Mutations in an antibody Fv against a Bifidobacteriaceae HMA domain

The site on this HMA domain-containing protein from Bifidobacteriaceae mixes charged and polar side chains with small nonpolar ones, spread over helices and neighbouring loops. A binder has to cover the nonpolar surface without leaving charged groups cut off from both water and a partner. All structures and changes in binding described here are computed predictions, not measurements.

Target: MNTATLKLDTLTCPSCMLKIEAAARNVPGVDQDTVHVSFANSKVTFRFDEDLTDAQTVAHAIEKVGYPVLSTRTAAQR

Starting Fv: VH: EVQLLESGGGLVRPGGSLRLSCAASEFILSVYRMVWVRQAPGKGLEWVSAILQSSGYTYYADSVKSRFTISRDNSKNTLYLQMNSLRAEDTAVYYCARDDYKRGQPFGLWGRGTLVTVSS VL: QSVLTQPPSVSAAPGQKVAVSCSGSSSNIGLLVVSWYQQLPGTAPKLLIYDNKRASSGIPDRFSGSKSGTSATLGITGLQTGDEADYYCGTFDLSLNADVFGGGTRLTVL

Computed backbone of the complex, before any changes:
Amino acid sequence: MNTATLKLDTLTCPSCMLKIEAAARNVPGVDQDTVHVSFANSKVTFRFDEDLTDAQTVAHAIEKVGYPVLSTRTAAQR
Amino acid sequence: EVQLLESGGGLVRPGGSLRLSCAASEFILSVYRMVWVRQAPGKGLEWVSAILQSSGYTYYADSVKSRFTISRDNSKNTLYLQMNSLRAEDTAVYYCARDDYKRGQPFGLWGRGTLVTVSS
Amino acid sequence: QSVLTQPPSVSAAPGQKVAVSCSGSSSNIGLLVVSWYQQLPGTAPKLLIYDNKRASSGIPDRFSGSKSGTSATLGITGLQTGDEADYYCGTFDLSLNADVFGGGTRLTVL
Repeated sequence: MNTATLKLDTLTCPSCMLKIEAAARNVPGVDQDTVHVSFANSKVTFRFDEDLTDAQTVAHAIEKVGYPVLSTRTAAQR
Repeated sequence: EVQLLESGGGLVRPGGSLRLSCAASEFILSVYRMVWVRQAPGKGLEWVSAILQSSGYTYYADSVKSRFTISRDNSKNTLYLQMNSLRAEDTAVYYCARDDYKRGQPFGLWGRGTLVTVSS
Repeated sequence: QSVLTQPPSVSAAPGQKVAVSCSGSSSNIGLLVVSWYQQLPGTAPKLLIYDNKRASSGIPDRFSGSKSGTSATLGITGLQTGDEADYYCGTFDLSLNADVFGGGTRLTVL
């Protein structure tokens, strides 16, 4: 599995975190227990199976629920 | 004033095509998720299509997939819906709407709508 | 049939109160927030409620929203004849990967 970090536009509400988490967890190949939203840093981190999905697919899912993704970064699991 | 204005509706025969336009005033269209929502006469609201804010990624309701294409022209600040292979069930008022979840305004701005009639 | 279920109509007298229900599932209302829209006759829809809060200060505080489990409720108190409209709930559905609306509820003020 790989790890992804998504930088979001500034988060301003508590319900934002729940929607972002739900959208990311819904993508097949995302390790649901690893999805973490940092409100203070406006970042989302998660692990995913690179055979099933990628960071851009998760970024699209988050944008569909209304939260712009400004950048993506991936790293291999060590 | 901040507004959306649809145009391009009309009467068309089954199998025909139309392109709807949605002109945005006093805001930058490409920084928002933009949607088309339709309403058949006497019926409820049905989401049709969306284009994502940054990436310009597009997605569609199953009922219109492969027949309709949403797009935008950022230089004209205008959203489009190209409708091909039109059917009688596509008859509706078509609204464009702006989505701003960041400010708690999901579909917070609507146009007045444009009527599309598909009839023999 | 709508993904979100609303009663087709509700009615009450001026000054009274009414509740409009919206029933969904764990793939929409159960995980995500709900919006409410008012559509006056012959007009475009207007956002009233997002996340159980009035969408703007221009919306009278007699409009309210609540959510429990997979259901949401729009409350309207102090009914006026100008409140006669169709009311729609809306949210995103994660299974369908689409925005969804209820079938609409027509409010009559008798």

Numbering is sequential along each chain, and binder residues are marked VH or VL. Each variant is made from the running best, initially the starting Fv, and compared with it.

Variant 1. VH Y57N replaces a CDR-H2 tyrosine that lies against H60 and K64 on a target helix. If we introduce it, the prediction is much looser binding. The model can no longer place the Fv on the target with confidence, so there are no new contacts to describe. Asparagine is short and polar, and probably cannot replace the broad face that a ring offers to the histidine and the lysine's carbon chain. The mutation is dropped.

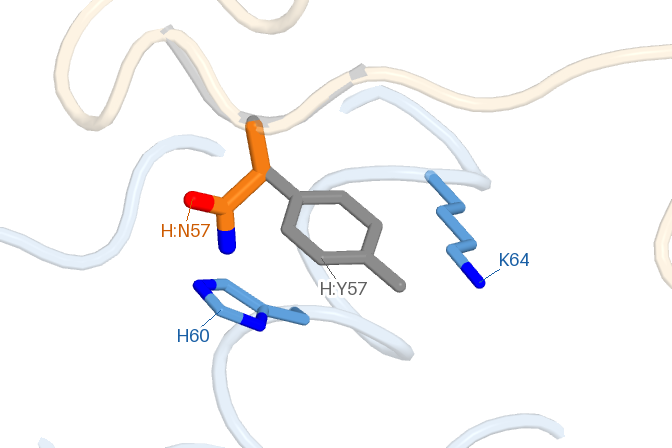
VH Y57N laid onto the earlier pose near target H60 and K64, with the old side chain gray, the new one orange and target residues blue. Dashes in these pictures mark polar contacts in a single prediction; the text counts only contacts that most of the models share.

Variant 2. VL L94I changes a CDR-L3 leucine that rests on target A22, A23 and N26 and makes a backbone hydrogen bond to N26. The prediction for the binder is that this makes it bind the target worse. No reliable pose emerges. Isoleucine is as large and nonpolar as leucine but branches next to the backbone, which may spoil the fit against the two alanines or disturb the hydrogen bond. The leucine stays.

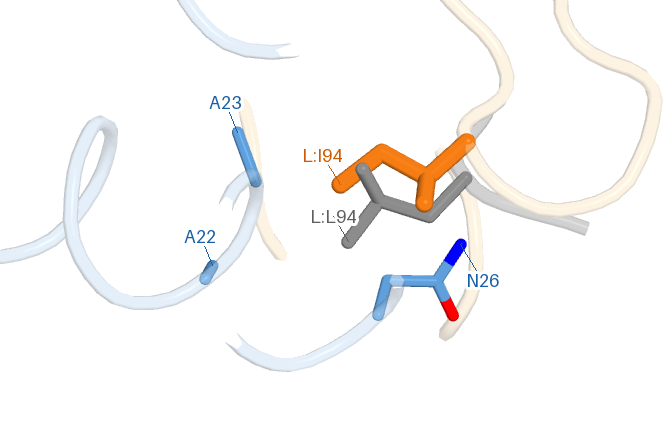
VL L94I with target A22, A23 and N26.

Variant 3. VL F92V alters a CDR-L3 phenylalanine that covers target K64 and V65. Introduced into the binder, it gives a predicted affinity that is compromised. The position of the Fv becomes uncertain. Valine keeps the nonpolar character but has much less reach, and would likely leave a gap over these two residues. The running best is unchanged.

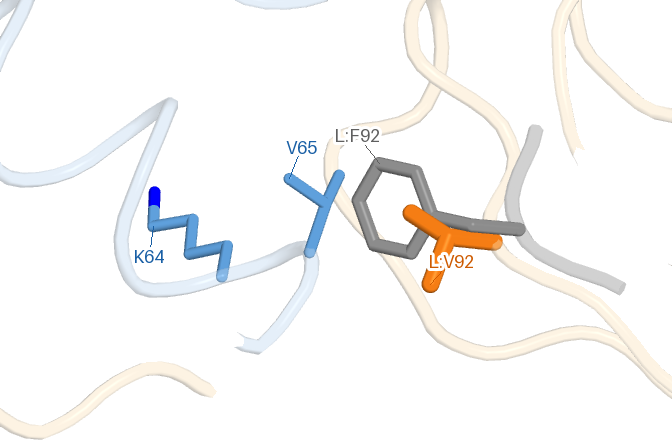
VL F92V with target K64 and V65.

Variant 4. VH Y57T puts threonine in place of the tyrosine on target H60 and K64. Predicted affinity goes sharply down, and the model settles on no dependable binding mode. Threonine retains a hydroxyl, but on a much shorter side chain. Together with the asparagine result, this suggests that a small polar group cannot stand in for the ring. The tyrosine is kept.

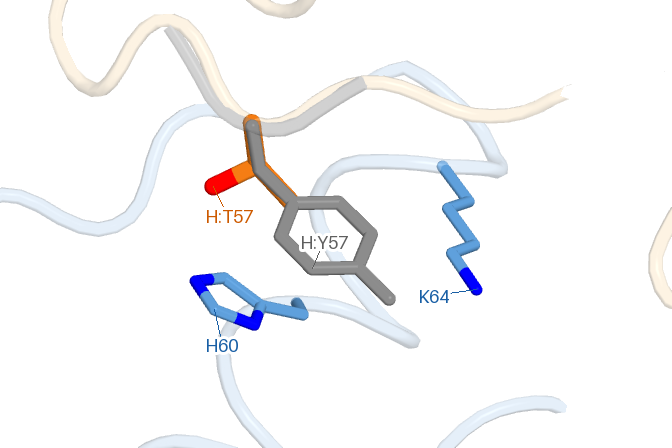
VH Y57T laid onto the earlier pose near target H60 and K64.

Variant 5. VH D99Y enlarges a CDR-H3 aspartate that only grazes target G66. By prediction, it probably makes no difference to binding. The tyrosine does settle against G66, and VH R33 gains contact with target K64 as well as hydrogen bonds to the backbone of target E63 and K64. Meanwhile VH Y101 loses its packing on target V65, and VH K102 its packing on target D9. The gains and losses appear to cancel, and the mutation is not carried forward.

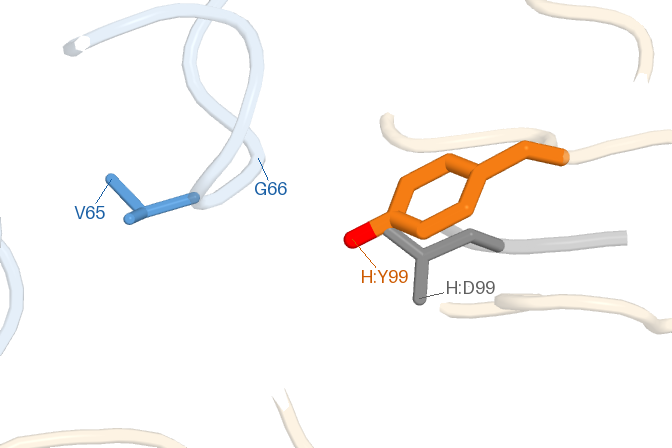
VH D99Y with target V65 and G66.

Variant 6. VL V33A trims a CDR-L1 valine that sits against target K19. The change is predicted to help binding. Alanine still touches K19, so the contacts alone do not explain the gain. One possibility is that the smaller side chain gives the long lysine more room. This variant becomes the running best.

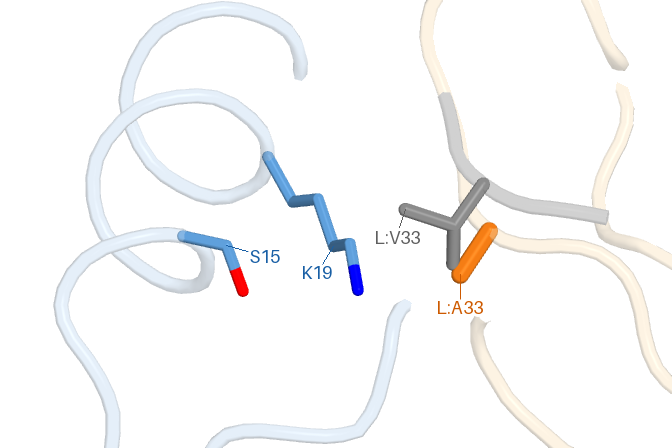
VL V33A with target S15 and K19.

Variant 7. VH Y59L replaces a CDR-H2 tyrosine that leans on target K64. If we introduce it, we expect much looser binding. The model finds no convincing arrangement of the complex. A flat aromatic ring can lie along a lysine and interact favorably with its charge, and a branched aliphatic side chain is probably a poor substitute. The mutation is discarded.

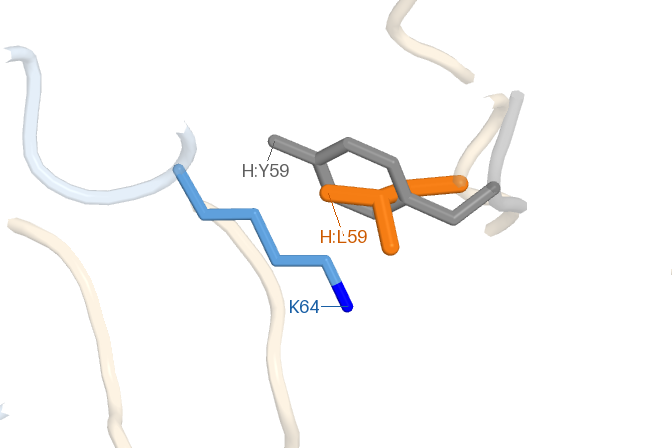
VH Y59L laid onto the earlier pose near target K64.

Variant 8. VH R33K swaps one positive side chain for another in CDR-H1, where the arginine makes only marginal contact with target E63 and K64. With it, the binder is predicted to bind the target no differently. The lysine donates a hydrogen bond to the backbone of K64. That bond may do little more than replace one to water, which would explain the level result. The arginine remains.

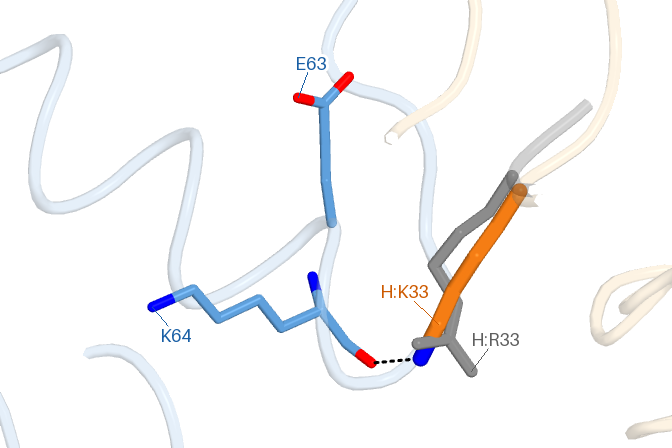
VH R33K with target E63 and K64.

Variant 9. VH Y57H + VL D51E + VL L94V changes three contact residues. In the running best, VH Y57 lies on target H60 and K64, while VL D51 in CDR-L2 hydrogen-bonds to target S15 and forms a salt bridge with target K19. VL L94 covers target A22, A23 and N26, with its backbone bond to N26. Introduced together, the mutations give a predicted affinity that is severely compromised. No trustworthy pose remains. Histidine is a smaller, more polar ring, glutamate pushes the charge farther out, and valine branches early as isoleucine does. Any of these could contribute, and none is carried forward.

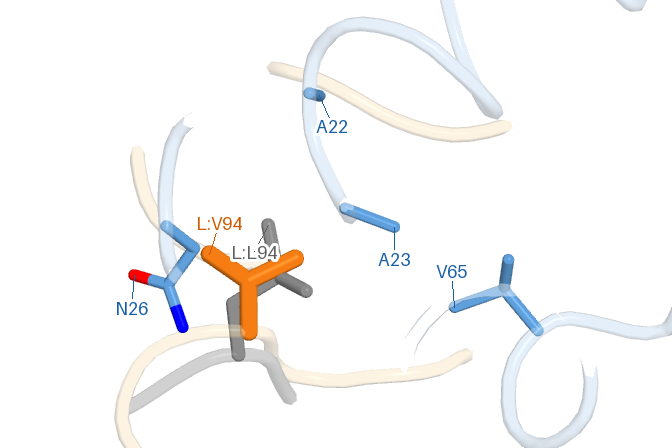
VL L94V, one of the three mutations, laid onto the earlier pose near target A22, A23, N26 and V65.

Variant 10. VH L52F + VL F92P + VL N97D alters three neighbours of target K64. VH L52 in CDR-H2 nestles against target H60, E63 and K64, VL F92 covers target K64 and V65, and VL N97 in CDR-L3 touches and hydrogen-bonds to K64. Predicted affinity falls steeply, and the Fv cannot be positioned with confidence. Phenylalanine may crowd the helix, and proline both removes an aromatic face and constrains the loop. The separate effects, including that of the aspartate, cannot be read from this combination. The running best stands.

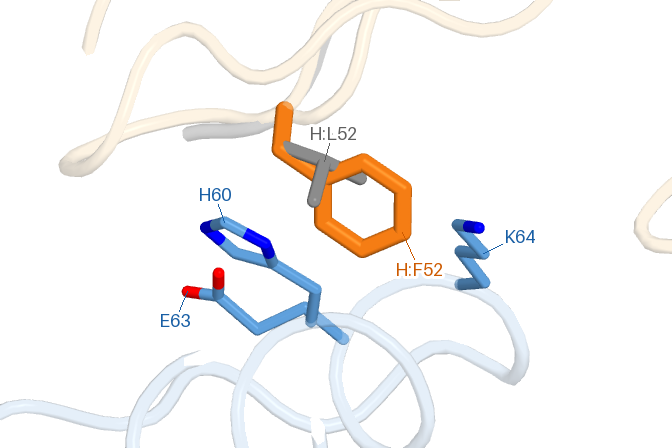
VH L52F, one of the three mutations, laid onto the earlier pose near target H60, E63 and K64.

Variant 11. VH S55D adds a charge in CDR-H2, where serine just brushes target H60 and E63. By prediction, it probably improves binding. The aspartate hydrogen-bonds to target Q56 and H60 and also rests against H60. It comes close to the like charge of E63, but the new bonds apparently outweigh that repulsion. The mutation joins VL V33A in the running best.

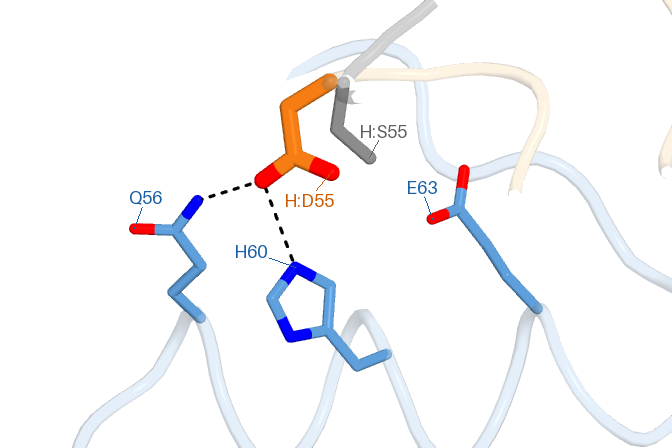
VH S55D with target Q56, H60 and E63.

Variant 12. VH Y57F removes the hydroxyl from a tyrosine that, in the current running best, packs on target H60. The change is predicted to be neutral for binding. Phenylalanine keeps the same contact. Set beside the asparagine and threonine variants, this implies that the ring matters and the hydroxyl is dispensable. The running best keeps its tyrosine.

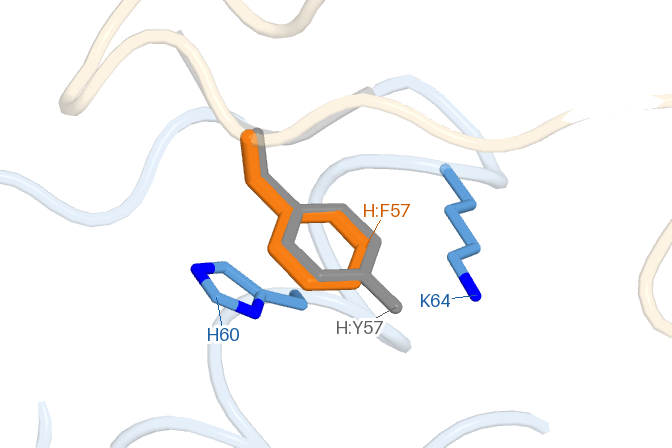
VH Y57F with target H60 and K64.

Variant 13. VH Y57F + VH D99S + VL N97D combines mutations in three loops. Beforehand, VH Y57 rests on target H60, VH D99 has no consistent contact with the target, and VL N97 now only skims target K64. If we introduce all three, the prediction is tighter binding. VL D97 lies against K64 and forms a salt bridge with it. VH F57 stays on H60, VH S99 makes no lasting contact, and VH Y101 loses its packing on target G66. Since VH Y57F is neutral alone, the salt bridge is a plausible source of the gain, but its effect is not separated from that of VH D99S. All three enter the running best.

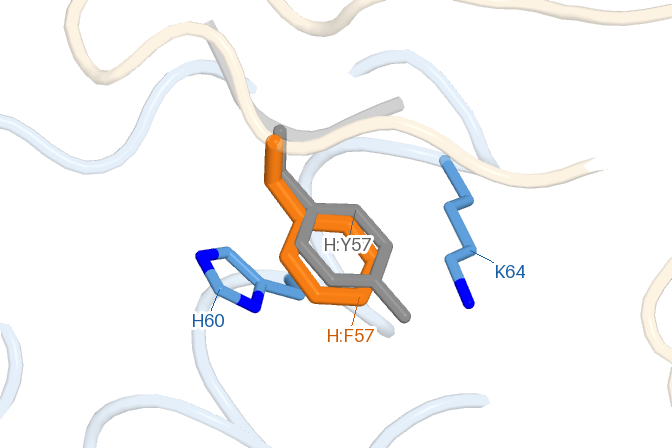
VH Y57F, one of the three mutations, with target H60 and K64.

Variant 14. VH F57Y restores the hydroxyl to the ring that sits on target H60. The binder is expected to bind the target no differently. Tyrosine touches target K64 as well as H60, but the extra contact brings no clear benefit, again suggesting that either ring serves. Phenylalanine is retained.

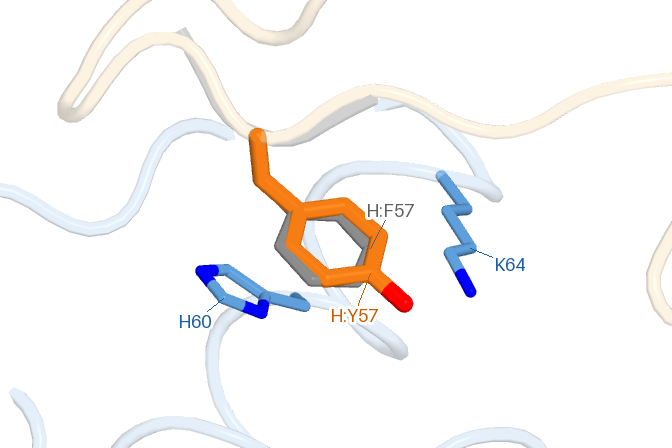
VH F57Y with target H60 and K64.

Variant 15. VL L32V shortens a CDR-L1 leucine that spans target K19 and V65. Introduced into the binder, it gives a predicted affinity that is greatly compromised. Valine loses K19 and hardly reaches V65, and VL L94 also loses its packing on target N26. Leucine's length seems necessary to bridge the two helices, and may help hold the neighbouring CDR-L3 in place. The mutation is dropped.

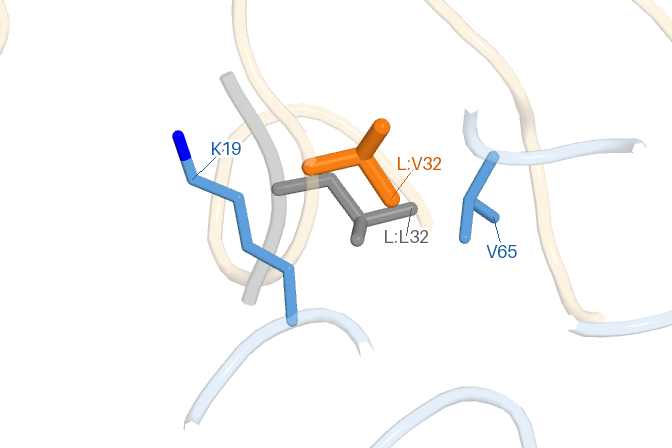
VL L32V with target K19 and V65.

The best design overall is variant 13, which carries VH S55D + VH Y57F + VH D99S + VL V33A + VL N97D. It is predicted to bind far better than the starting Fv, and its interface is modelled with confidence.

Final Fv: VH: EVQLLESGGGLVRPGGSLRLSCAASEFILSVYRMVWVRQAPGKGLEWVSAILQSDGFTYYADSVKSRFTISRDNSKNTLYLQMNSLRAEDTAVYYCARSDYKRGQPFGLWGRGTLVTVSS VL: QSVLTQPPSVSAAPGQKVAVSCSGSSSNIGLLAVSWYQQLPGTAPKLLIYDNKRASSGIPDRFSGSKSGTSATLGITGLQTGDEADYYCGTFDLSLDADVFGGGTRLTVL

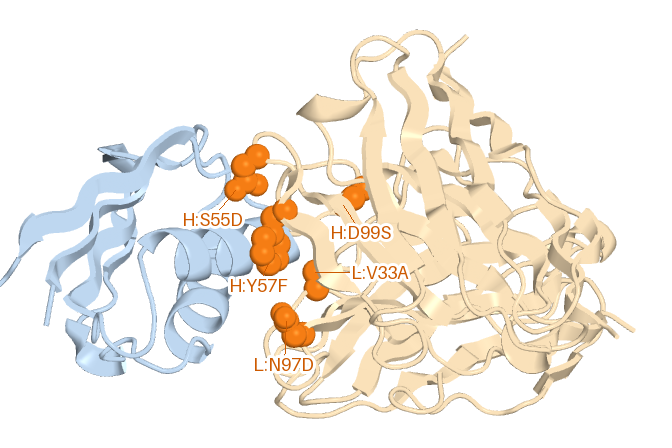
The whole final complex, with the target pale blue, the binder pale orange and side chains that differ from the start shown as orange spheres.

The predictions favor a binder that encloses target H60, K64 and V65 in large side chains: phenylalanine or tyrosine at VH 57, tyrosine at VH 59 and phenylalanine at VL 92. VH L52 also lies on this helix, though it is never varied alone. Leucine is preferred at VL 32, between target K19 and V65, and at VL 94, over target A22, A23 and N26. Next to K19, alanine at VL 33 does better than valine.

Around this packing, the predictions favor aspartates with specific partners. VH D55 bonds to target Q56 and H60 and has the most direct support. The final design also pairs VL D97 with target K64 and VL D51 with target K19, although neither is tested alone. The changes to avoid are replacing the aromatic rings with smaller polar or aliphatic groups, and replacing the two VL leucines with side chains that branch next to the backbone. Extra contacts at VH 33 and VH 99 bring no predicted gain by themselves.